# Design review: a minibinder against the bS18 alanine N-acetyltransferase

This site posed a problem of mixed chemistry. Nonpolar side chains on the target's strands lay among acidic groups, arginines and exposed backbone, so a binder had to cover greasy surface while accommodating the polar groups around it. The target was the [ribosomal protein bS18]-alanine N-acetyltransferase from Betaproteobacteria, and the binder was a 68-residue, largely helical miniprotein.

Target sequence: MNAVLQPRPGRRPMTVGDLDAVVAIEQRAYSHPWSRGNFTDSLAAAYLAELWFDENGSEVLGYLVAMAGVDELHLLNITVAPEHQGRGLGRQMMASLREHALAQGAATLWLEVRASNQRAQALYRGLGYTQVGLRRGYYPALQRREDAVVMSLALGPAAEAGGLHAVD

Starting binder sequence: MREFFEKATPEDRRAVIAALPQVLELFHAKKSGDVTLTVVGEEFTFHVSNKEDARAVFHILLEWRRMI

Structure prediction before any mutation:
């Protein structure tokens, strides 16, 4: 007998009213979390900020924040609540990010990830991201600052062909 | 320059955030111009004359935004 599977998580734009829950998750998820001010400043600047929630809309499961650049979309924060990790939500959220980038006509998605975060790097590589750089000592850490791996994803063959970047 | 940005304040973060759309505006308008901001008491001016400049300056300012 097959059980009914749980409904898929919902998603919507993040608002200021969500920040108590978002900050609580952020503090549980990282040793060096974003501040509440970082989130409020991002929302005030109209960055892409997407909230993921359970079927009742009462529990935040994760969130992402991204900023549009020069024919680019830059992922600034992507977080799955620790108690909900390992269940494919991160992959679904990265798919949503890609949908947003395509809708905006971005040619490239960019992100940074801690060098020690092998799980996230493996996820990004599986989604087609490649390392394009290293930023030494970018992230704070307990004893010494940690490097950031810079990764990017080229969007579509036409975008990769460089029509958008034909200037010199 | 990590040590420089460790002294940065929320007001410095907001200055960087405000500068980012100015770069994009020059790019979209296909105009040359300067983007000027003060961070940790120091004034910086970035000249944007083409798409490559806009992208490079945007990446610098975004890196600053992430450090603050």
């Amino acid at each position: 007998m097959n059980a009914v599977l749980q409904p898929r998580p919902g998603r919507r734009p993040m608002t200021v009213g969500d920040l108590d829950a978002v900050v609580a998750i952020e503090q549980r998820a990282y040793s060096h979390p974003w501040s509440r001010g970082n989130f409020t400043d991002s929302l005030a600047a109209a960055y892409l900020a997407e909230l993921w929630f359970d079927e009742n809309g009462s529990e935040v499961l994760g969130y992402l924040v991204a900023m549009a650049g020069v024919d680019e979309l830059h992922l600034l924060n992507i977080t799955v609540a620790p108690e909900h990790q390992g269940r494919g939500l991160g992959r679904q959220m990265m798919a949503s990010l890609r949908e947003h980038a395509l809708a905006q006509g971005a040619a490239t998605l960019w992100l940074e990830v801690r060098a020690s975060n092998q799980r996230a790097q493996a996820l990004y590589r599986g989604l087609g991201y490649t390392q394009v750089g290293l930023r030494r000592g970018y992230y704070p850490a307990l004893q010494r600052r940690e490097d950031a791996v810079v990764m990017s994803l080229a969007l579509g063959p036409a975008a990769e062909a460089g029509g958008l970047h034909a200037v010199d | 320059m990590r040590e420089f940005f460790e002294k940065a304040t929320p007001e410095d973060r907001r200055a960087v955030i405000a500068a980012l759309p100015q770069v994009l505006e020059l790019f979209h308008a296909k105009k040359s111009g300067d983007v000027t901001l003060t961070v940790v008491g120091e004034e910086f001016t970035f000249h944007v004359s083409n798409k490559e400049d806009a992208r490079a300056v945007f990446h610098i300012l975004l890196e600053w935004r992430r450090m603050i």

All structures, and all judgments of whether a swap strengthened, weakened or preserved binding, were computed rather than measured. Each variant was made from the parent sequence, meaning the best design up to that point, and compared with it. Swapped residues always belonged to the binder.

## The charged edges of the site

The first variant, K51Y, replaced a helix 3 lysine that lay against target V70 and formed a salt bridge with target D71. The swap was predicted to hurt binding severely. No reliable bound arrangement emerged, so the loss of the charge pair was only a possible explanation.

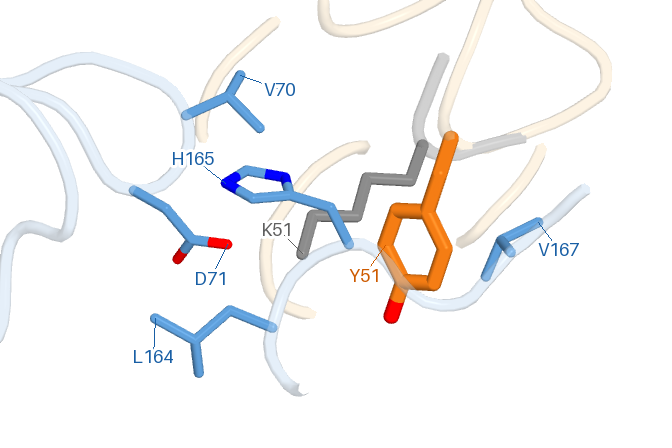
K51Y is overlaid on the parent's pose near target V70 and D71, with the old side chain in gray, the new one in orange and target residues in blue. The close-ups each come from a single predicted structure, whose polar contacts are dashed; the text follows the consensus of the predictions, so the two can differ.

R55Y changed an arginine one turn along the helix, which touched target V70 and paired with target E72. Against the parent sequence, it was predicted to make a far poorer binder. This variant could not be placed with confidence either. Tyrosine carried no charge to complement E72, which may have accounted for the decline.

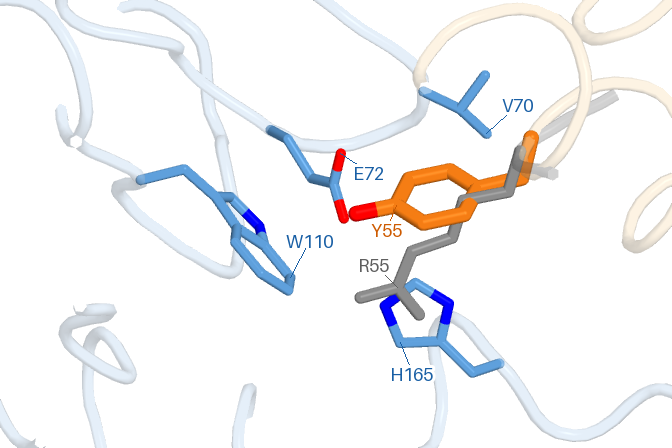
R55Y is overlaid on the parent's pose beside target V70, E72 and W110.

The next variant combined R13T, R55F and H59R. Besides the R55 contacts, these swaps involved R13, which met target N38 and D41, and H59, which hydrogen-bonded to target E72 and rested against H74 and W110. The combination was expected to come out far behind the parent sequence. Its position on the target was uncertain. Removing the arginines that paired with D41 and E72 was a plausible cause, though no single swap could be blamed.

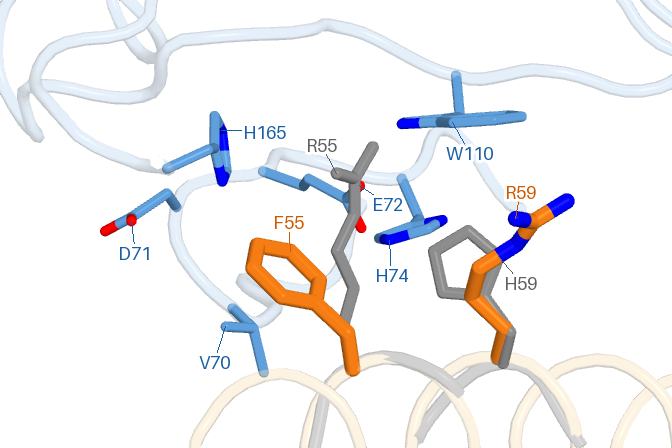
H59R and R55F are overlaid on the parent's pose near target V70, E72, H74 and W110.

R2K altered a helix 1 arginine that hydrogen-bonded to the backbone of target G137 and lay against target Y138 and the like-charged R145. The computed change in binding was a decrease. Again there was no dependable pose. Because lysine kept the charge, arginine's reach or hydrogen-bonding geometry may have mattered.

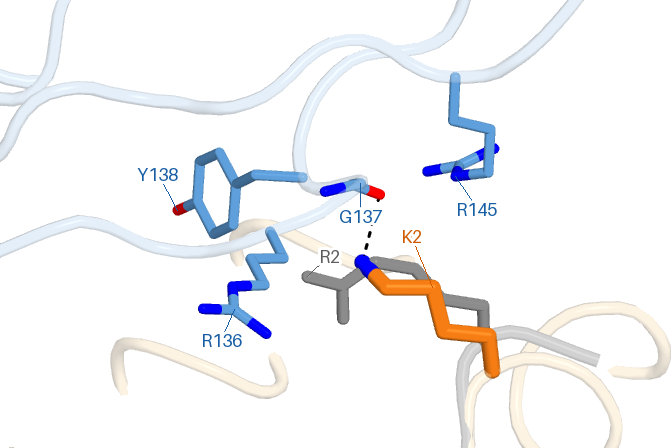
R2K is shown with target G137, Y138 and R145.

E63D shortened an acidic side chain on helix 3 that rested against target R135. Its predicted effect on binding was strongly favorable. D63 formed a salt bridge with R135, although it also sat near the like charge of target E112. The shorter side chain probably positioned its carboxylate better for the arginine. E63D became the first swap carried forward.

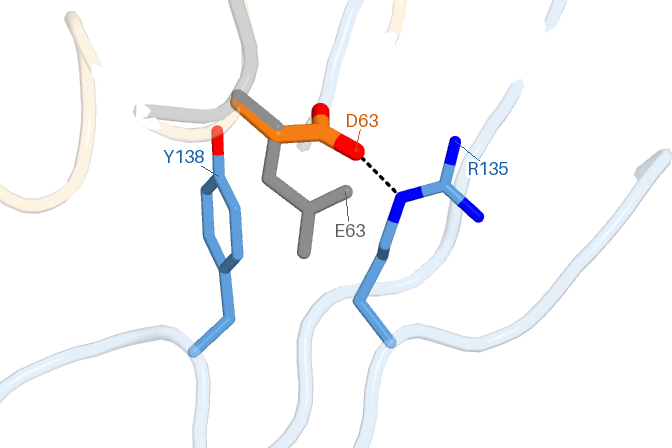
E63D is shown with target R135 and Y138.

R14K and P21E came together on helix 2, where R14 paired with target D41 and P21 had no consistent contact. The pair was predicted to help binding. K14 kept the salt bridge, and E21 only grazed target A45. Elsewhere, binder F58 gained contact with target H74, while binder L24 lost target V70 and binder R65 lost a hydrogen bond to target Y47. Replacing a proline may have steadied the helix, but neither swap was tested alone. Both entered the parent sequence.

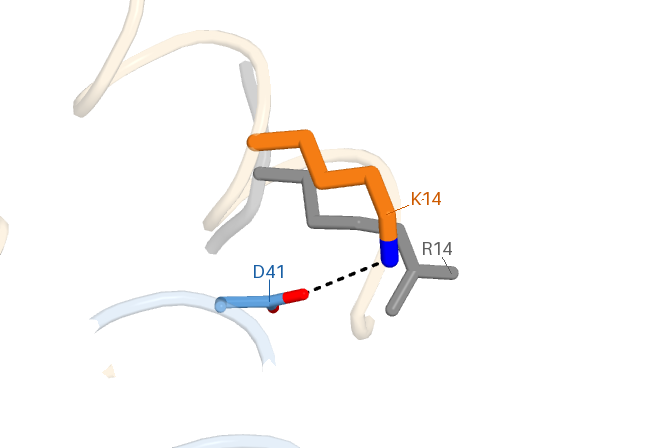
R14K is shown with target D41.

R2K returned alongside I17L and L37F. In this parent, R2 lay against target R145, I17 touched target D41, and L37, on a binder strand, had no lasting contact. The result was predicted to be a much poorer binder than the parent sequence. K2 and L17 kept the same partners and F37 found none, while binder K14 stopped packing against D41. These small differences did not explain so large a drop.

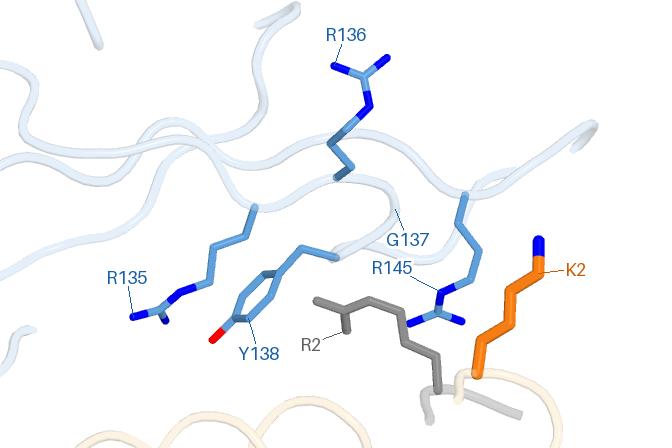
R2K is shown near target R135, G137, Y138 and R145.

## The target's V70 loop and N38 helix

The next variant carried L24N, F27Y and D53E. On helix 2, L24 touched target G69 and F27 touched target V70, while D53 on helix 3 had no regular partner. The variant was expected to come out ahead of the parent sequence. N24 and Y27 kept that packing and hydrogen-bonded to the V70 backbone, and Y27 also packed against and hydrogen-bonded to target D71. E53 still had no regular partner. Binder F58 gained contact with V70, binder K51 lost its contacts with V70 and D71, and binder R55 stopped packing against target E72. Satisfying the loop's polar groups probably outweighed those losses, and all three swaps were carried forward.

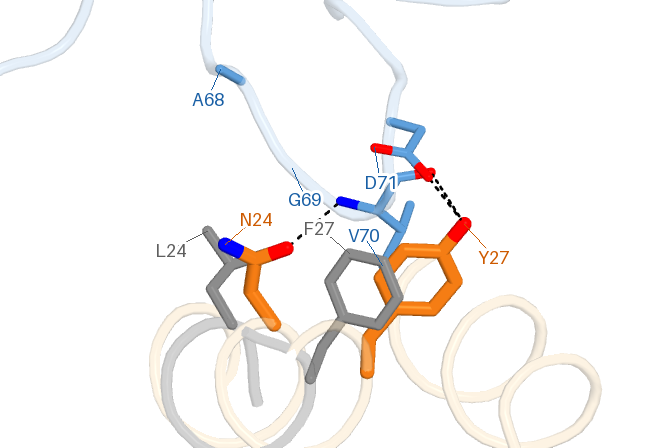
F27Y and L24N are shown with target A68, G69, V70 and D71.

R65H replaced a helix 3 arginine that hydrogen-bonded to target N38 and S42. The calculation returned essentially no change in binding. H65 instead packed against and hydrogen-bonded to target Y47, while binder I17 lost target D41 and binder L62 lost target M67. The new contacts may have roughly balanced the lost ones. The parent sequence kept R65.

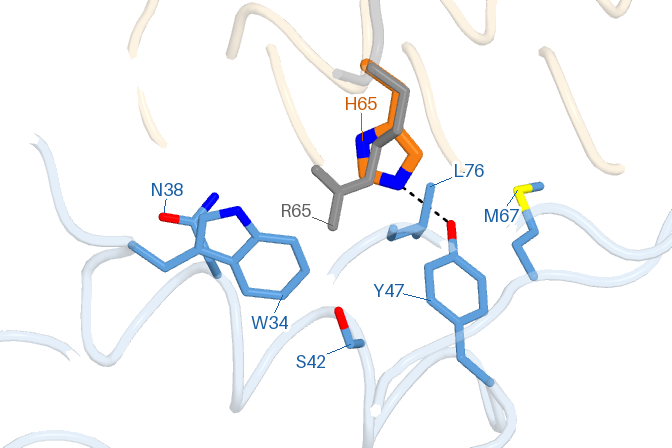
R65H is shown with target N38, S42 and Y47.

K14L, R65I and I68L followed, changing the lysine paired with target D41, the arginine bonded to target N38 and S42, and a terminal residue that brushed N38. Their modelled effect on binding was strongly detrimental. L14 scarcely reached D41, and neither I65 nor L68 held a steady contact. Among other shifts, binder E6 lost a salt bridge with target R145, although binder K51 regained target D71. Putting hydrocarbon opposite this polar helix was the likely cost.

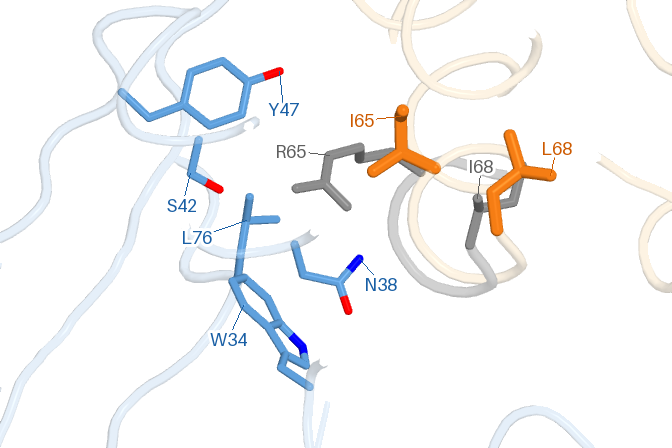
R65I and I68L are shown near target W34, N38, S42 and Y47.

## The surface around target L76 and E112

I17F and L62Y enlarged two nonpolar residues, I17 beside target D41 and L62 against target M67 and H74. The change was predicted to hurt binding greatly. F17 still touched D41, and Y62 extended to target L76 and E112, hydrogen-bonding to the latter. Contacts elsewhere were both gained and lost, with the bridge from binder E6 to target R145 among the losses. The added contacts did not explain the outcome, though the larger rings may have strained the fit.

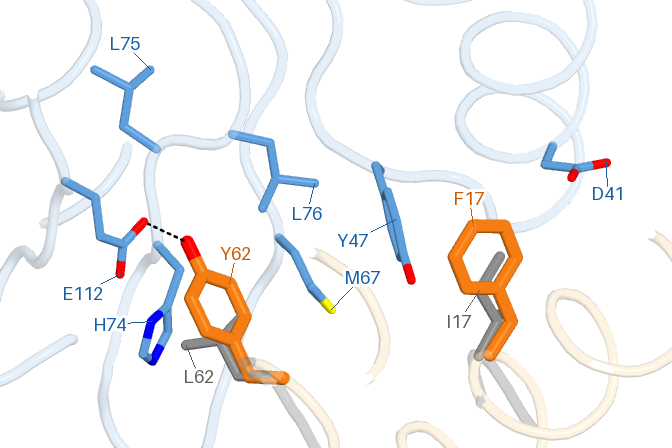
L62Y and I17F are shown with target D41, M67, H74, L76 and E112.

Another variant combined P10N, H59Y and R66H. P10 skimmed target D41, and H59 met target E72, H74 and W110. R66 hydrogen-bonded to the backbone of target L75, lay against L76 and formed a salt bridge with E112. Relative to the parent sequence, the prediction was a far poorer binder. N10 and Y59 kept their predecessors' contacts, but H66 turned to target Y138 and Y139, and binder E6 again lost its salt bridge. Losing the arginine's interactions was the likeliest cause, although R66H was not isolated.

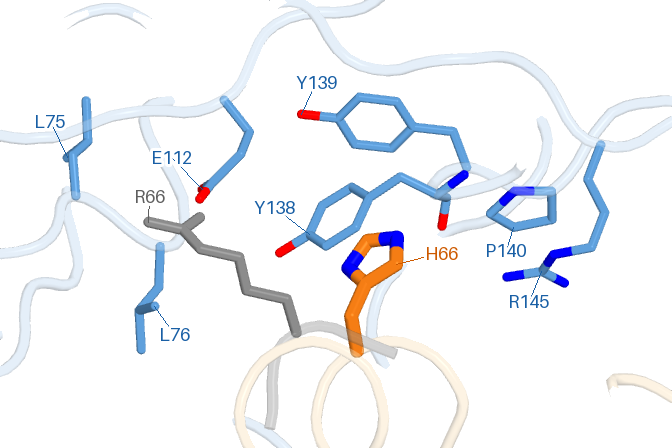
R66H is shown with target L75, L76, E112, Y138 and Y139.

## Helix 2 beside target residues 68 to 71

N24H and D63A changed the asparagine that met target G69 and the V70 backbone, and the aspartate paired with target R135. This variant was expected to fall behind the parent sequence. H24 hydrogen-bonded to the backbone of target A68 and G69, while A63 made a hydrogen bond through its own backbone to target Y138. The missing R135 salt bridge offered an explanation consistent with E63D, but the histidine could also have contributed.

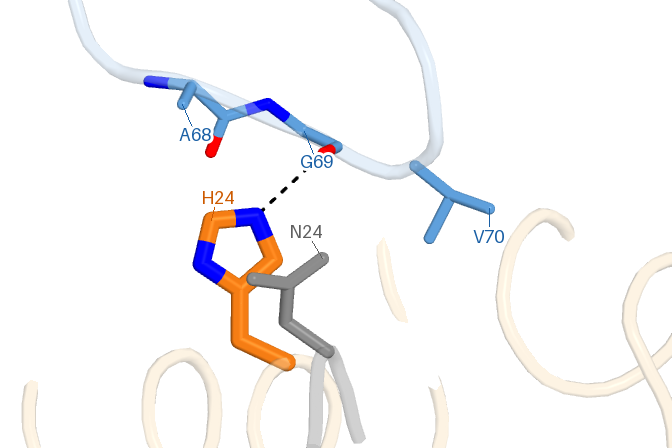
N24H is shown with target A68, G69 and V70.

P10H and Y27H replaced the proline at the fringe of target D41 and the tyrosine bonded to target V70 and D71. Predicted binding decreased. H10 hydrogen-bonded to D41, but binder K14 lost its salt bridge there. H27 kept a hydrogen bond to D71 and lost the one to the V70 backbone. Either the exchange of partners at D41 or histidine's shorter reach at position 27 could have been responsible.

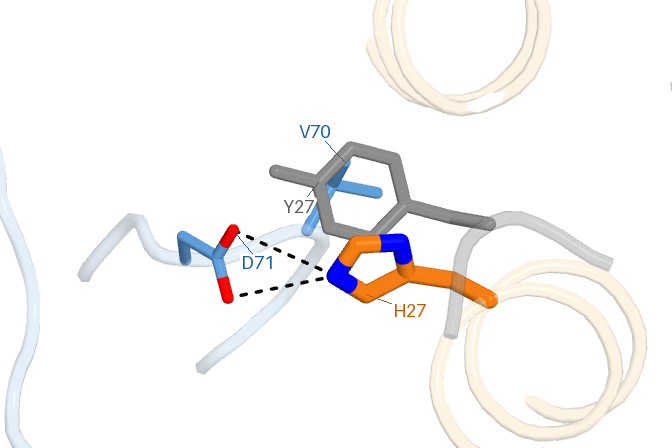
Y27H is shown with target V70 and D71.

## The central face of helix 3

R55G, F58M and R66A altered the salt bridge to target E72, the ring covering target M67, G69 and V70, and the arginine reaching target L75, L76 and E112. The computed effect on binding was highly detrimental. The binder adopted a different pose, with G55 just brushing target H74 and W110, M58 against target E72 and H74, and A66 by target W34 and N38. The original side chains had probably helped to set the binder's orientation, and glycine may also have loosened the helix.

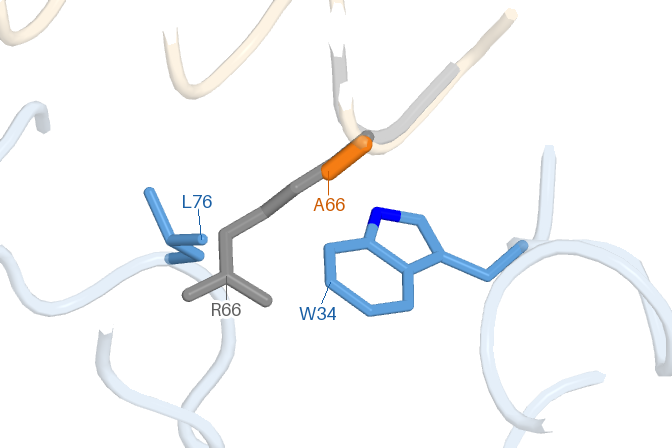
R66A is shown near target W34 and L76, with the parent binder overlaid on the variant's pose.

F58K changed only the ring that covered target M67, G69 and V70. The swap was predicted to hurt binding badly. The binder again sat differently, with K58 touching M67 and hydrogen-bonding to target Y47. This nonpolar patch probably suited a flat ring much better than a charged amine, which would be costly to remove from water.

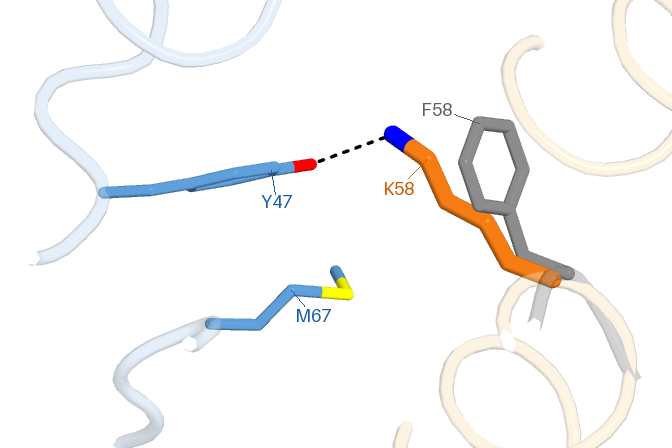
F58K is shown near target Y47 and M67, with the parent binder overlaid on the variant's pose.

R55S, L62Q and M67I were made together. R55 paired with target E72, L62 lay against target M67 and H74, and the binder's own M67 lightly touched target Y138. The swaps were predicted to leave a much poorer binder than the parent sequence. S55 barely reached target V70 and E72, Q62 and I67 kept the existing contacts, and binder E6 lost target R145. The missing charge at position 55 and a polar amide against the target's methionine were both plausible costs.

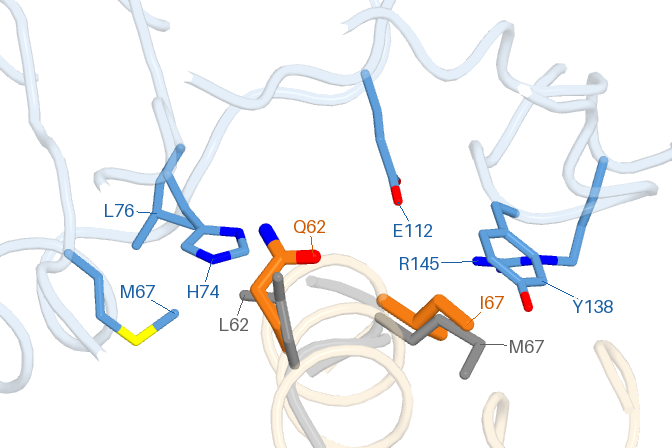
Binder swaps L62Q and M67I are shown with target M67, H74 and Y138.

## The interface as a whole

The best design carried R14K, P21E, L24N, F27Y, D53E and E63D. It was predicted to bind far better than the starting sequence, and its interface was modelled with confidence.

Final binder sequence: MREFFEKATPEDRKAVIAALEQVNELYHAKKSGDVTLTVVGEEFTFHVSNKEEARAVFHILLDWRRMI

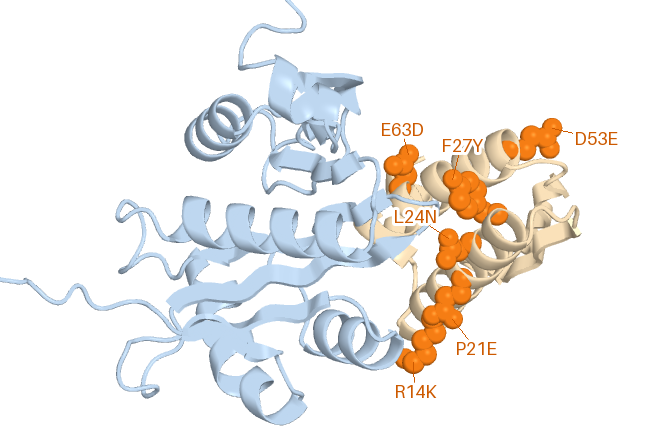
The final complex is shown with the target in pale blue, the binder in pale orange and the side chains that differ from the start as orange spheres.

The predictions favored a compact nonpolar center, with binder F58, L62 and L20 gathered around target M67. The clearest evidence concerned position 58, where phenylalanine far outperformed lysine. Leucine appeared to suit position 62, although tyrosine and glutamine were tried only alongside other swaps.

Around that center, the predictions favored complementary charges: binder R55 opposite target E72, binder R66 opposite target E112, and binder R13 and K14 opposite target D41. A short acid at position 63, facing target R135, gave the only gain traced to a single swap. Arginine was preferred to lysine at position 2, and lysine to tyrosine at position 51, even though K51 later lost its contacts. Binder H59 remained against target E72, H74 and W110, and position 65 accepted either arginine or histidine as a hydrogen-bonding group. At the target's V70 loop, the favored combination included binder N24 and Y27, both able to bond to exposed backbone.

The predictions argued against placing charge at position 58, removing the arginines at 55 and 66, and presenting hydrocarbon in place of the polar partners of target N38, D41 and S42. They also gave no reason to add bulk merely to gain contacts, and generally favored keeping the central packing while matching the polar groups around it.